# Designing a minibinder against succinate dehydrogenase assembly factor 2

The surface this binder covers is a stretch of helix bearing an exposed tryptophan and basic side chains, plus the loop that follows it and a few nearby helical residues. It belongs to succinate dehydrogenase assembly factor 2 from Fastidiosibacteraceae.

Target sequence: MQSDSDDTLKRIRWAARRGMLELDLVLSAYVENCYLQASDVEKQQFNRLLTCEDQDLFGWFIQSKPVDKVHNDIVKKVLQAKKDAAAKQVKSKCSSTVNKGGECD

Starting binder, 92 residues: SNALLRMYREVSRKLMSSDSAEEVMNFLRRKMMEVMKGVPPKKRIYLLGLLRFMLASIEYVFDNPPSERESLKEEAVERFRKKVKNALRRVQ

Predicted starting complex, target first:
């Protein structure tokens, strides 16, 4: 029962976990809602972002420190995904493996 | 402190020698509970983050085919080492 999508999500969840609750919540919003639907370029940008040190990621996402220029675009998209996930939870949960079309915004 | 490092070593040894995710995860939960007793409540959040990270890592290791597990266990133990060192700085 292991689709390529499930394996991909398992691997990226593994890479995205930092052990810092606030940071983990931000990164997981992107992983769960956006990563599979992202372009290959955007996936590469996110994979590269995940090679950064925990303290840098924490500074950018939690402490609003200036983002290293090479990561500006992907950090913006990850922050937007957190925002979008919060908006979708206003009423119902839903999301499951809905097949009518992916939505990441 | 010695308790967090001891937990790291004991859990790492358990992970390397066990074929059961549940066995390792339950062992980790028990050891981490003991560590948390020695940490002020305000700082326990850092240990909860570490616990969640380690539990998820163990689950991932065993969710892969047995042929991959030895390498994944070694990777997990090294990641635990880094996160444990960071947690030590934050709880002191």
């Amino acid at each position: 029962m292991q689709s390529d999508s499930d394996d991909t999500l398992k691997r990226i969840r593994w890479a995205a976990r930092r052990g810092m609750l606030e940071l983990d919540l931000v990164l997981s919003a992107y992983v769960e809602n956006c990563y599979l639907q992202a372009s290959d370029v955007e996936k590469q940008q996110f994979n590269r972002l995940l090679t950064c040190e925990d303290q840098d990621l924490f500074g950018w996402f939690i402490q609003s420190k200036p983002v290293d220029k090479v990561h500006n675009d992907i950090v913006k998209k990850v922050l937007q995904a957190k925002k979008d996930a919060a908006a979708k939870q206003v009423k119902s949960k839903c999301s499951s493996t809905v097949n009518k079309g992916g939505e990441c915004d | 402190s010695n308790a967090l490092l001891r937990m790291y070593r004991e859990v790492s040894r358990k992970l390397m020698s066990s074929d059961s995710a549940e066995e390792v995860m339950n062992f980790l939960r028990r050891k981490m509970m003991e560590v948390m007793k020695g940490v002020p409540p305000k700082k326990r959040i850092y240990l909860l983050g570490l616990l969640r990270f380690m539990l998820a890592s163990i689950e991932y290791v065993f969710d892969n085919p047995p042929s991959e597990r030895e390498s994944l266990k070694e990777e997990a133990v090294e990641r635990f080492r880094k996160k444990v060192k960071n947690a030590l700085r934050r709880v002191q």

The binder's third and fourth helices lie against the target's Lys10, Arg11, Trp14, Arg17, Arg18 and Asp54. Each round mutates the running best, initially this starting design. All structures and outcomes here come from computation, not from experiment.

1. What happens with glutamine in place of Phe53, aspartate in place of Ala56 and phenylalanine in place of Ser57? Predicted affinity falls sharply. On the third helix, Phe53 and Ala56 rest against the target's Arg17, and Ser57 against its Trp14. The variant has no reliable placement, so added polarity and added bulk are both only suspects.

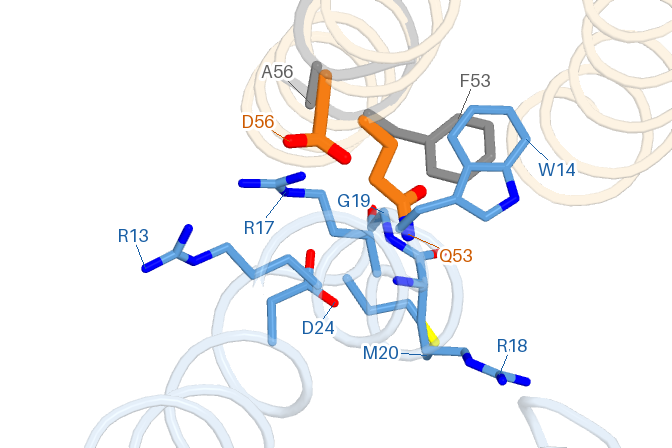
Glutamine in place of Phe53 and aspartate in place of Ala56, overlaid on the earlier pose near the target's Trp14 and Arg17, with old side chains gray, new ones orange and target residues blue. In every panel, a dashed line is a polar contact in that particular model; a bond that most other predictions lack is treated as absent in the text.

2. How about asparagine in place of Asp63, isoleucine in place of Glu75 and leucine in place of Ala76? The variant underperforms badly in silico. Asp63 originally forms a salt bridge with the target's Lys10, while Glu75 and, faintly, Ala76 touch its Trp14. Removing acids beside a basic surface may hurt, but the new binding mode is too uncertain to tell.

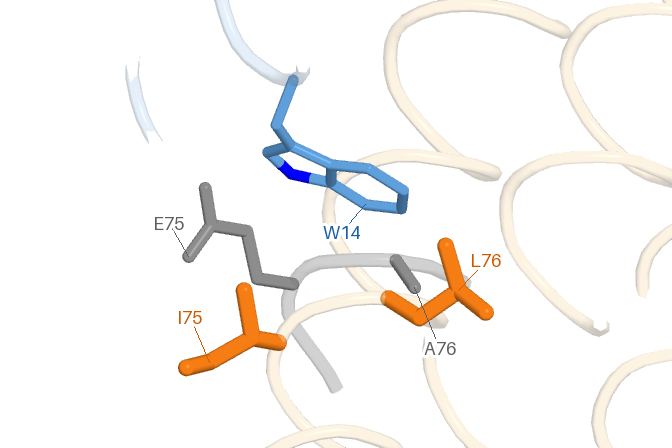
Isoleucine in place of Glu75 and leucine in place of Ala76, beside the target's Trp14.

3. What comes of phenylalanine in place of Ser57, isoleucine in place of Asn64 and leucine in place of Lys83? Predicted affinity falls steeply, and the model cannot settle on a pose. Leucine cannot reproduce Lys83's salt bridge to the target's Asp54 or hydrogen bond to its Arg18 backbone. Asn64 only grazes the target, while phenylalanine may crowd its Trp14. No single cause is isolated.

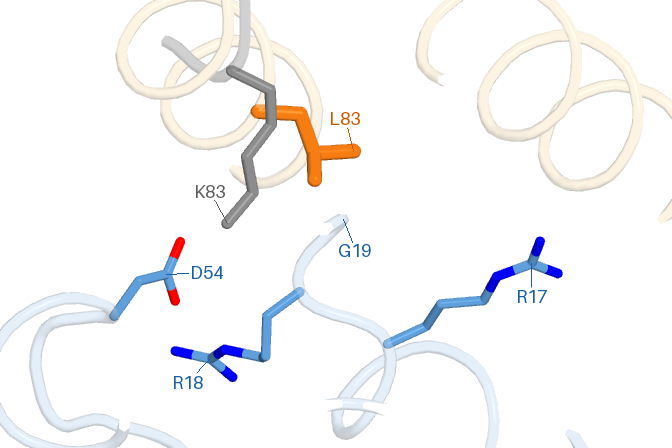
Leucine in place of Lys83, near the target's Arg18 and Asp54.

4. And valine in place of Ala56, tyrosine in place of Glu75 and glutamate in place of Arg79? This combination greatly underperforms in silico, with no dependable pose. Arg79, on the fourth helix, lies against the target's Trp14 and hydrogen-bonds to the backbone of Trp14 and Arg17. Glutamate cannot donate those bonds, though the larger side chains at binder positions 56 and 75 could also contribute.

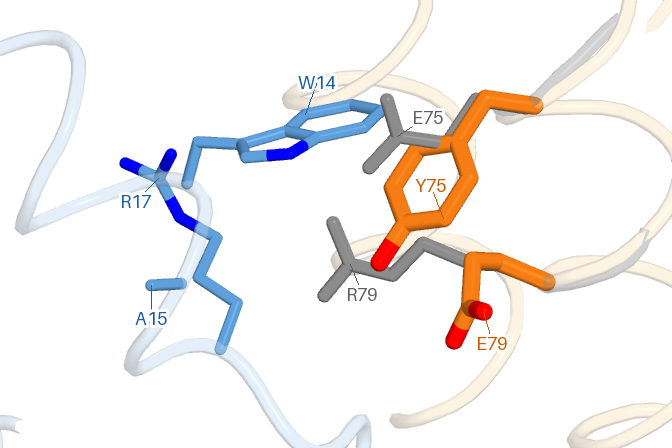
Glutamate in place of Arg79 and tyrosine in place of Glu75, overlaid on the earlier pose by the target's Trp14, Ala15 and Arg17.

5. Does serine in place of Asn64 matter? Predicted affinity holds about steady, and the running best stays. This loop asparagine just brushes the target's Arg11, and serine makes no lasting contact, so there seems little to lose.

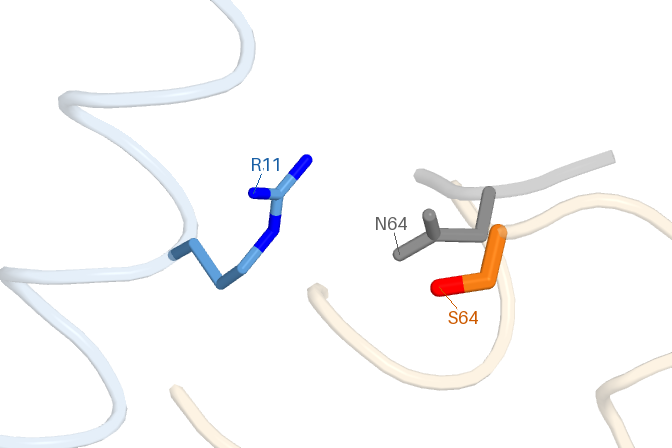
Serine in place of Asn64, near the target's Arg11.

6. What does serine in place of Arg52 do? The two designs perform about equally in silico, so the mutation is not kept. On the third helix, a glancing contact with the target's Leu21 gives way to a hydrogen bond with its Arg17. An added hydrogen bond need not bring a net gain.

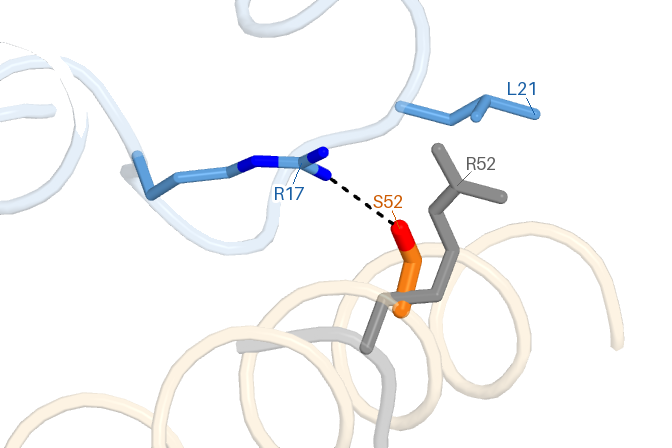
Serine in place of Arg52, with the target's Arg17 and Leu21.

7. How does methionine in place of Ile45 fare? Predicted affinity rises, and this becomes the running best. Isoleucine, on the third helix, only skims the target's Leu21, and methionine has no persistent target contact. The contacts do not explain the gain.

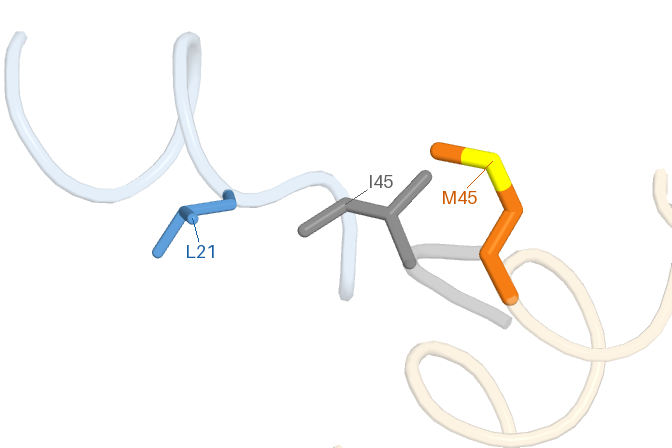
Methionine in place of Ile45, near the target's Leu21.

8. What about proline in place of Gly49? It outperforms the running best by a wide margin in silico and is carried forward. Glycine scarcely reaches the target's Gly19, whereas proline nestles against Gly19 and Met20. The binder's Arg52 also gains contact with the target's Gly19 and Leu21, including a hydrogen bond to the Gly19 backbone. Proline often disrupts helices, but here its compact, rigid ring plausibly helps seat the third helix against the target's loop.

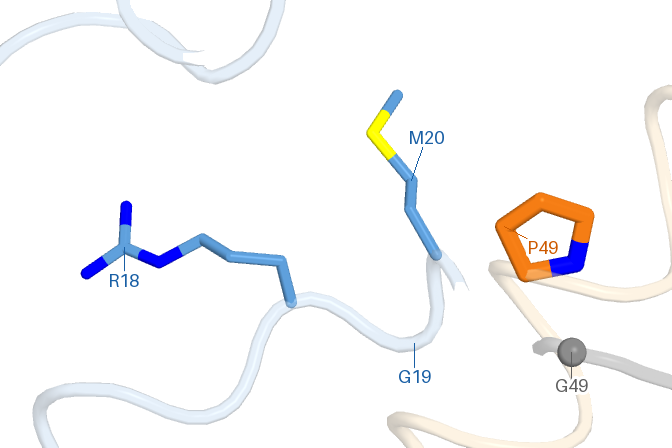
Proline in place of Gly49, with the target's Arg18, Gly19 and Met20.

9. What follows from phenylalanine in place of Tyr8, serine in place of Arg52 and serine in place of Lys83? Predicted affinity rises, and all three are kept. Binder position 8 has no steady target contact either way. Ser52 trades the target's Gly19 and Leu21 for a hydrogen bond to its Arg17. Ser83 gives up the salt bridge to the target's Asp54, but hydrogen-bonds to its Arg18 backbone and removes a positive charge beside that arginine. The binder's Pro49, Leu50 and Phe53 gain loop contacts, while Ala56 eases off the target's Arg17. Less repulsion and a closer fit may both help, but the credit cannot be divided.

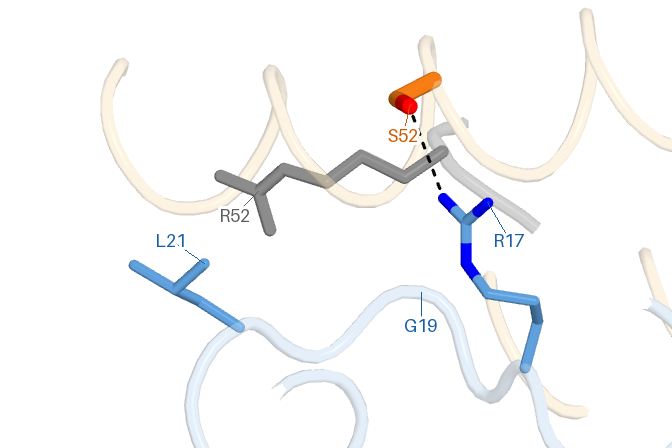
Serine in place of Arg52, with the target's Arg17, Gly19 and Leu21.

10. What is the effect of arginine in place of Ser57? Predicted affinity falls a long way. Serine now touches and hydrogen-bonds to the target's Trp14, and arginine also touches it, bonding to its backbone. However, the binder's Tyr60 and Glu75 lose the target's Arg11, and Pro49 loses its Gly19. A long, positive side chain probably fits poorly in this tight, basic spot.

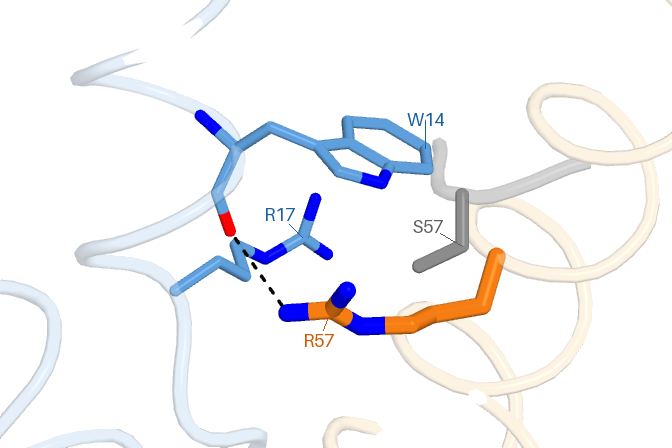
Arginine in place of Ser57, with the target's Trp14 and Arg17.

11. How does the design respond to leucine in place of Tyr60? It underperforms severely in silico. The tyrosine, on the third helix, spans the target's Lys10, Arg11 and Trp14, while leucine reaches only Trp14. The binder's Arg79 also loses its packing on that tryptophan and its hydrogen bond to the target's Ala15 backbone. A broad aromatic ring likely suits these long basic side chains better.

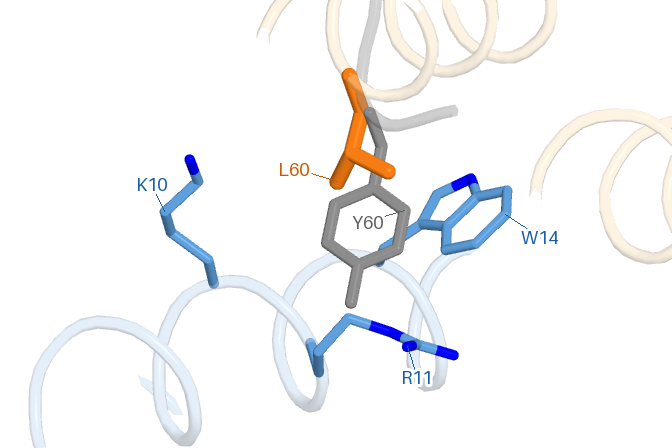
Leucine in place of Tyr60, with the target's Lys10, Arg11 and Trp14.

12. What about histidine in place of Phe53, methionine in place of Tyr60 and arginine in place of Leu72? Predicted affinity falls heavily, leaving no trustworthy pose. Phe53 covers the target's Arg17 and Gly19, and Leu72 lightly touches its Arg11 and Trp14. Losing the tyrosine ring is a plausible cause given round 11, but so are the more polar histidine and the added positive charge.

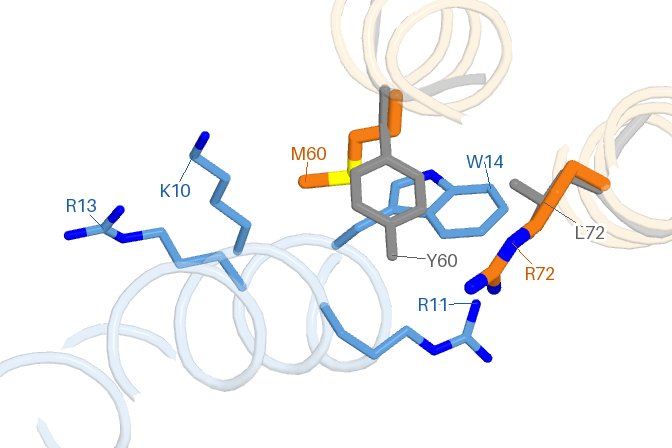
Methionine in place of Tyr60 and arginine in place of Leu72, overlaid on the earlier pose by the target's Lys10, Arg11 and Trp14.

13. Where do leucine in place of Phe53, histidine in place of Ser57 and lysine in place of Arg90 lead? In silico, the variant underperforms by far, and its placement is unresolved. It removes a ring from the target's Arg17, adds bulk beside its Trp14, and shortens the side chain that lies on its Met20 and pairs with its Glu22. Any of these could be responsible.

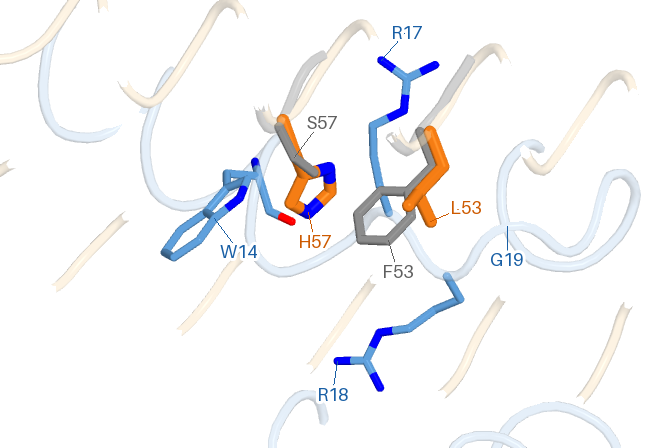
Leucine in place of Phe53 and histidine in place of Ser57, near the target's Trp14, Arg17 and Gly19.

14. What happens with phenylalanine in place of Pro49, glutamine in place of Ala56 and asparagine in place of Lys82? Predicted affinity falls sharply. Phe49 keeps proline's loop contacts and adds the target's Asp24, Gln56 hydrogen-bonds to its Arg17, and Asn82 drops a faint contact with its Asp54. Other packing appears too, but the binder's Leu50, Ser52 and Ser57 lose their hydrogen bonds to the target. The larger side chains may shift the third helix.

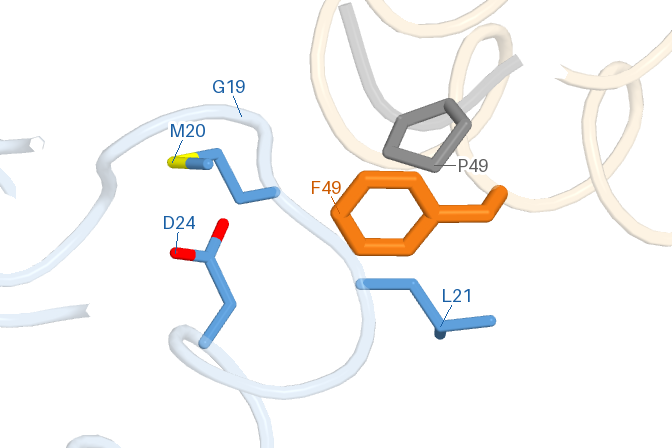
Phenylalanine in place of Pro49, with the target's Gly19, Met20, Leu21 and Asp24.

15. And leucine in place of Phe53, aspartate in place of Tyr60 and arginine in place of Lys82? The design underperforms drastically in silico and finds no convincing pose. Lys82 is marginal to the interface, so the lost rings are likelier causes. Aspartate might seem to suit the target's Lys10 and Arg11, but it offers little of tyrosine's packing surface.

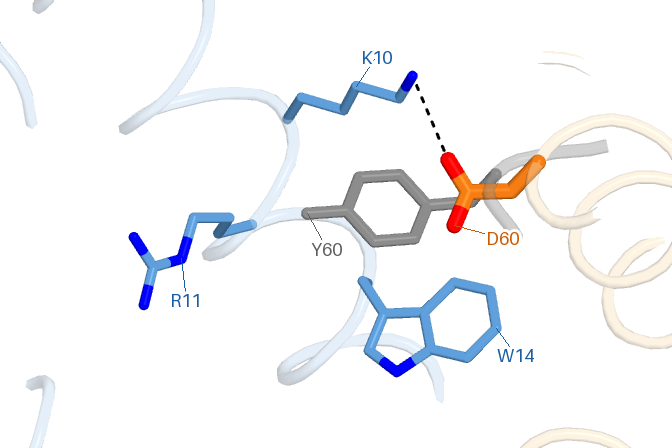
Aspartate in place of Tyr60, near the target's Lys10, Arg11 and Trp14.

16. Does methionine in place of Leu50 change anything? Predicted affinity is essentially level, and leucine stays. Both residues hydrogen-bond to the target's Gly19 backbone through their own backbone, which probably explains the tolerance. The binder's Leu72 moves onto the target's Trp14 without evident benefit.

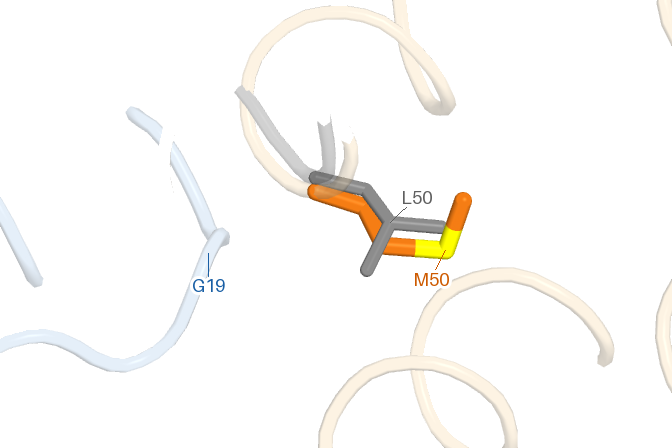
Methionine in place of Leu50, beside the target's Gly19.

17. How does glycine in place of Ser57 compare? It roughly ties the running best in silico and is not adopted. Glycine gives up serine's hydrogen bond and most of its contact with the target's Trp14, but the binder's Phe53 and Ala56 close in on that ring. Some contacts with the target's Gly19 and Arg11 also go. Alongside round 10, this suggests that smallness matters more here than the hydroxyl.

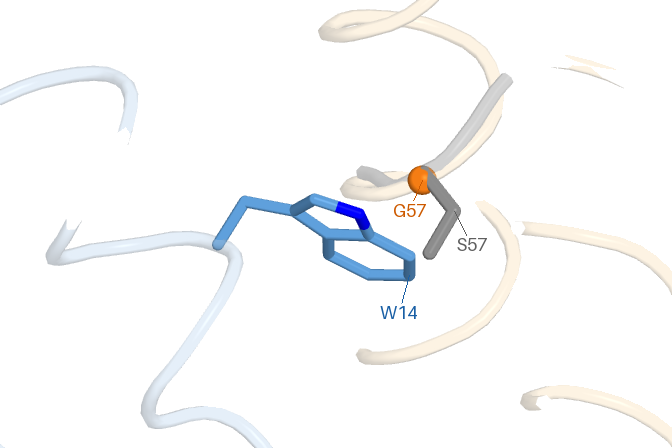
Glycine in place of Ser57, beside the target's Trp14.

18. What does leucine in place of Arg90 do? Predicted affinity falls steeply. On the fourth helix, arginine lies along the target's Met20 and forms a salt bridge with its Glu22, while leucine keeps neither contact. The binder's Leu50 and Arg79 also lose hydrogen bonds to the target's backbone. Reach and positive charge together seem to anchor this edge.

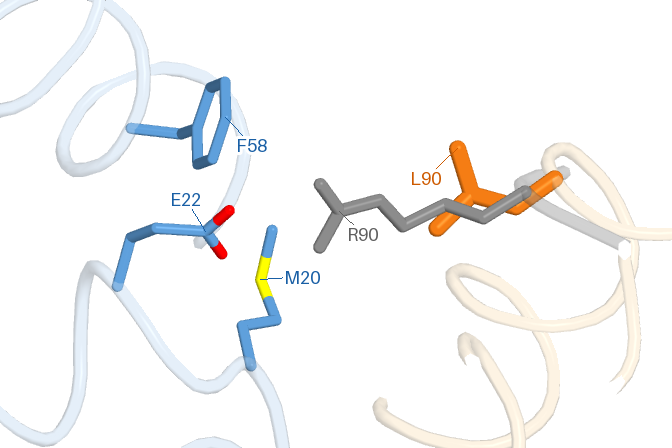
Leucine in place of Arg90, with the target's Met20, Glu22 and Phe58.

The overall best is the design from round 9, which far outperforms the start in silico and has a confidently modelled interface. It carries phenylalanine in place of Tyr8, methionine in place of Ile45, proline in place of Gly49, and serine in place of both Arg52 and Lys83.

Final sequence: SNALLRMFREVSRKLMSSDSAEEVMNFLRRKMMEVMKGVPPKKRMYLLPLLSFMLASIEYVFDNPPSERESLKEEAVERFRKSVKNALRRVQ

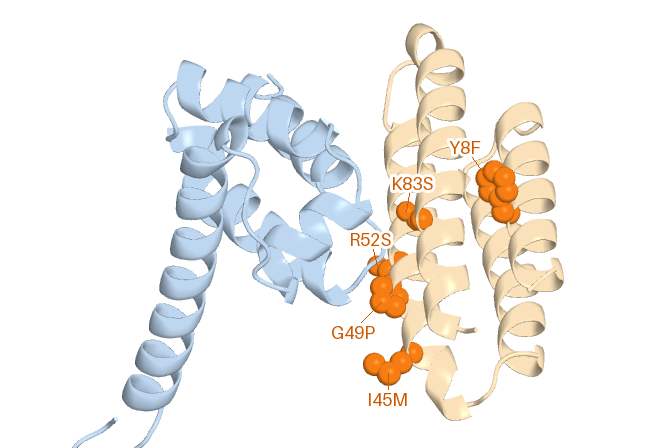
The final complex, with the target pale blue, the binder pale orange and the side chains that differ from the start as orange spheres.

So what does this target want? The predictions favor proline at binder position 49 against the target's Gly19 to Leu21 loop, a small residue at 57 beside its Trp14, tyrosine at 60 across its Lys10, Arg11 and Trp14, and arginine at 90 for its Met20 and Glu22. Methionine at binder position 45 is favored for unclear reasons.

The evidence is weaker for the binder's Phe53, Glu75 and Arg79, which change only in combinations, and for serines at 52 and 83, which improve the prediction only as part of a group. All five contact the target in the final model and look worth keeping. The predictions argue against bulk at binder position 57, losing the ring at 60, and a short nonpolar side chain at 90.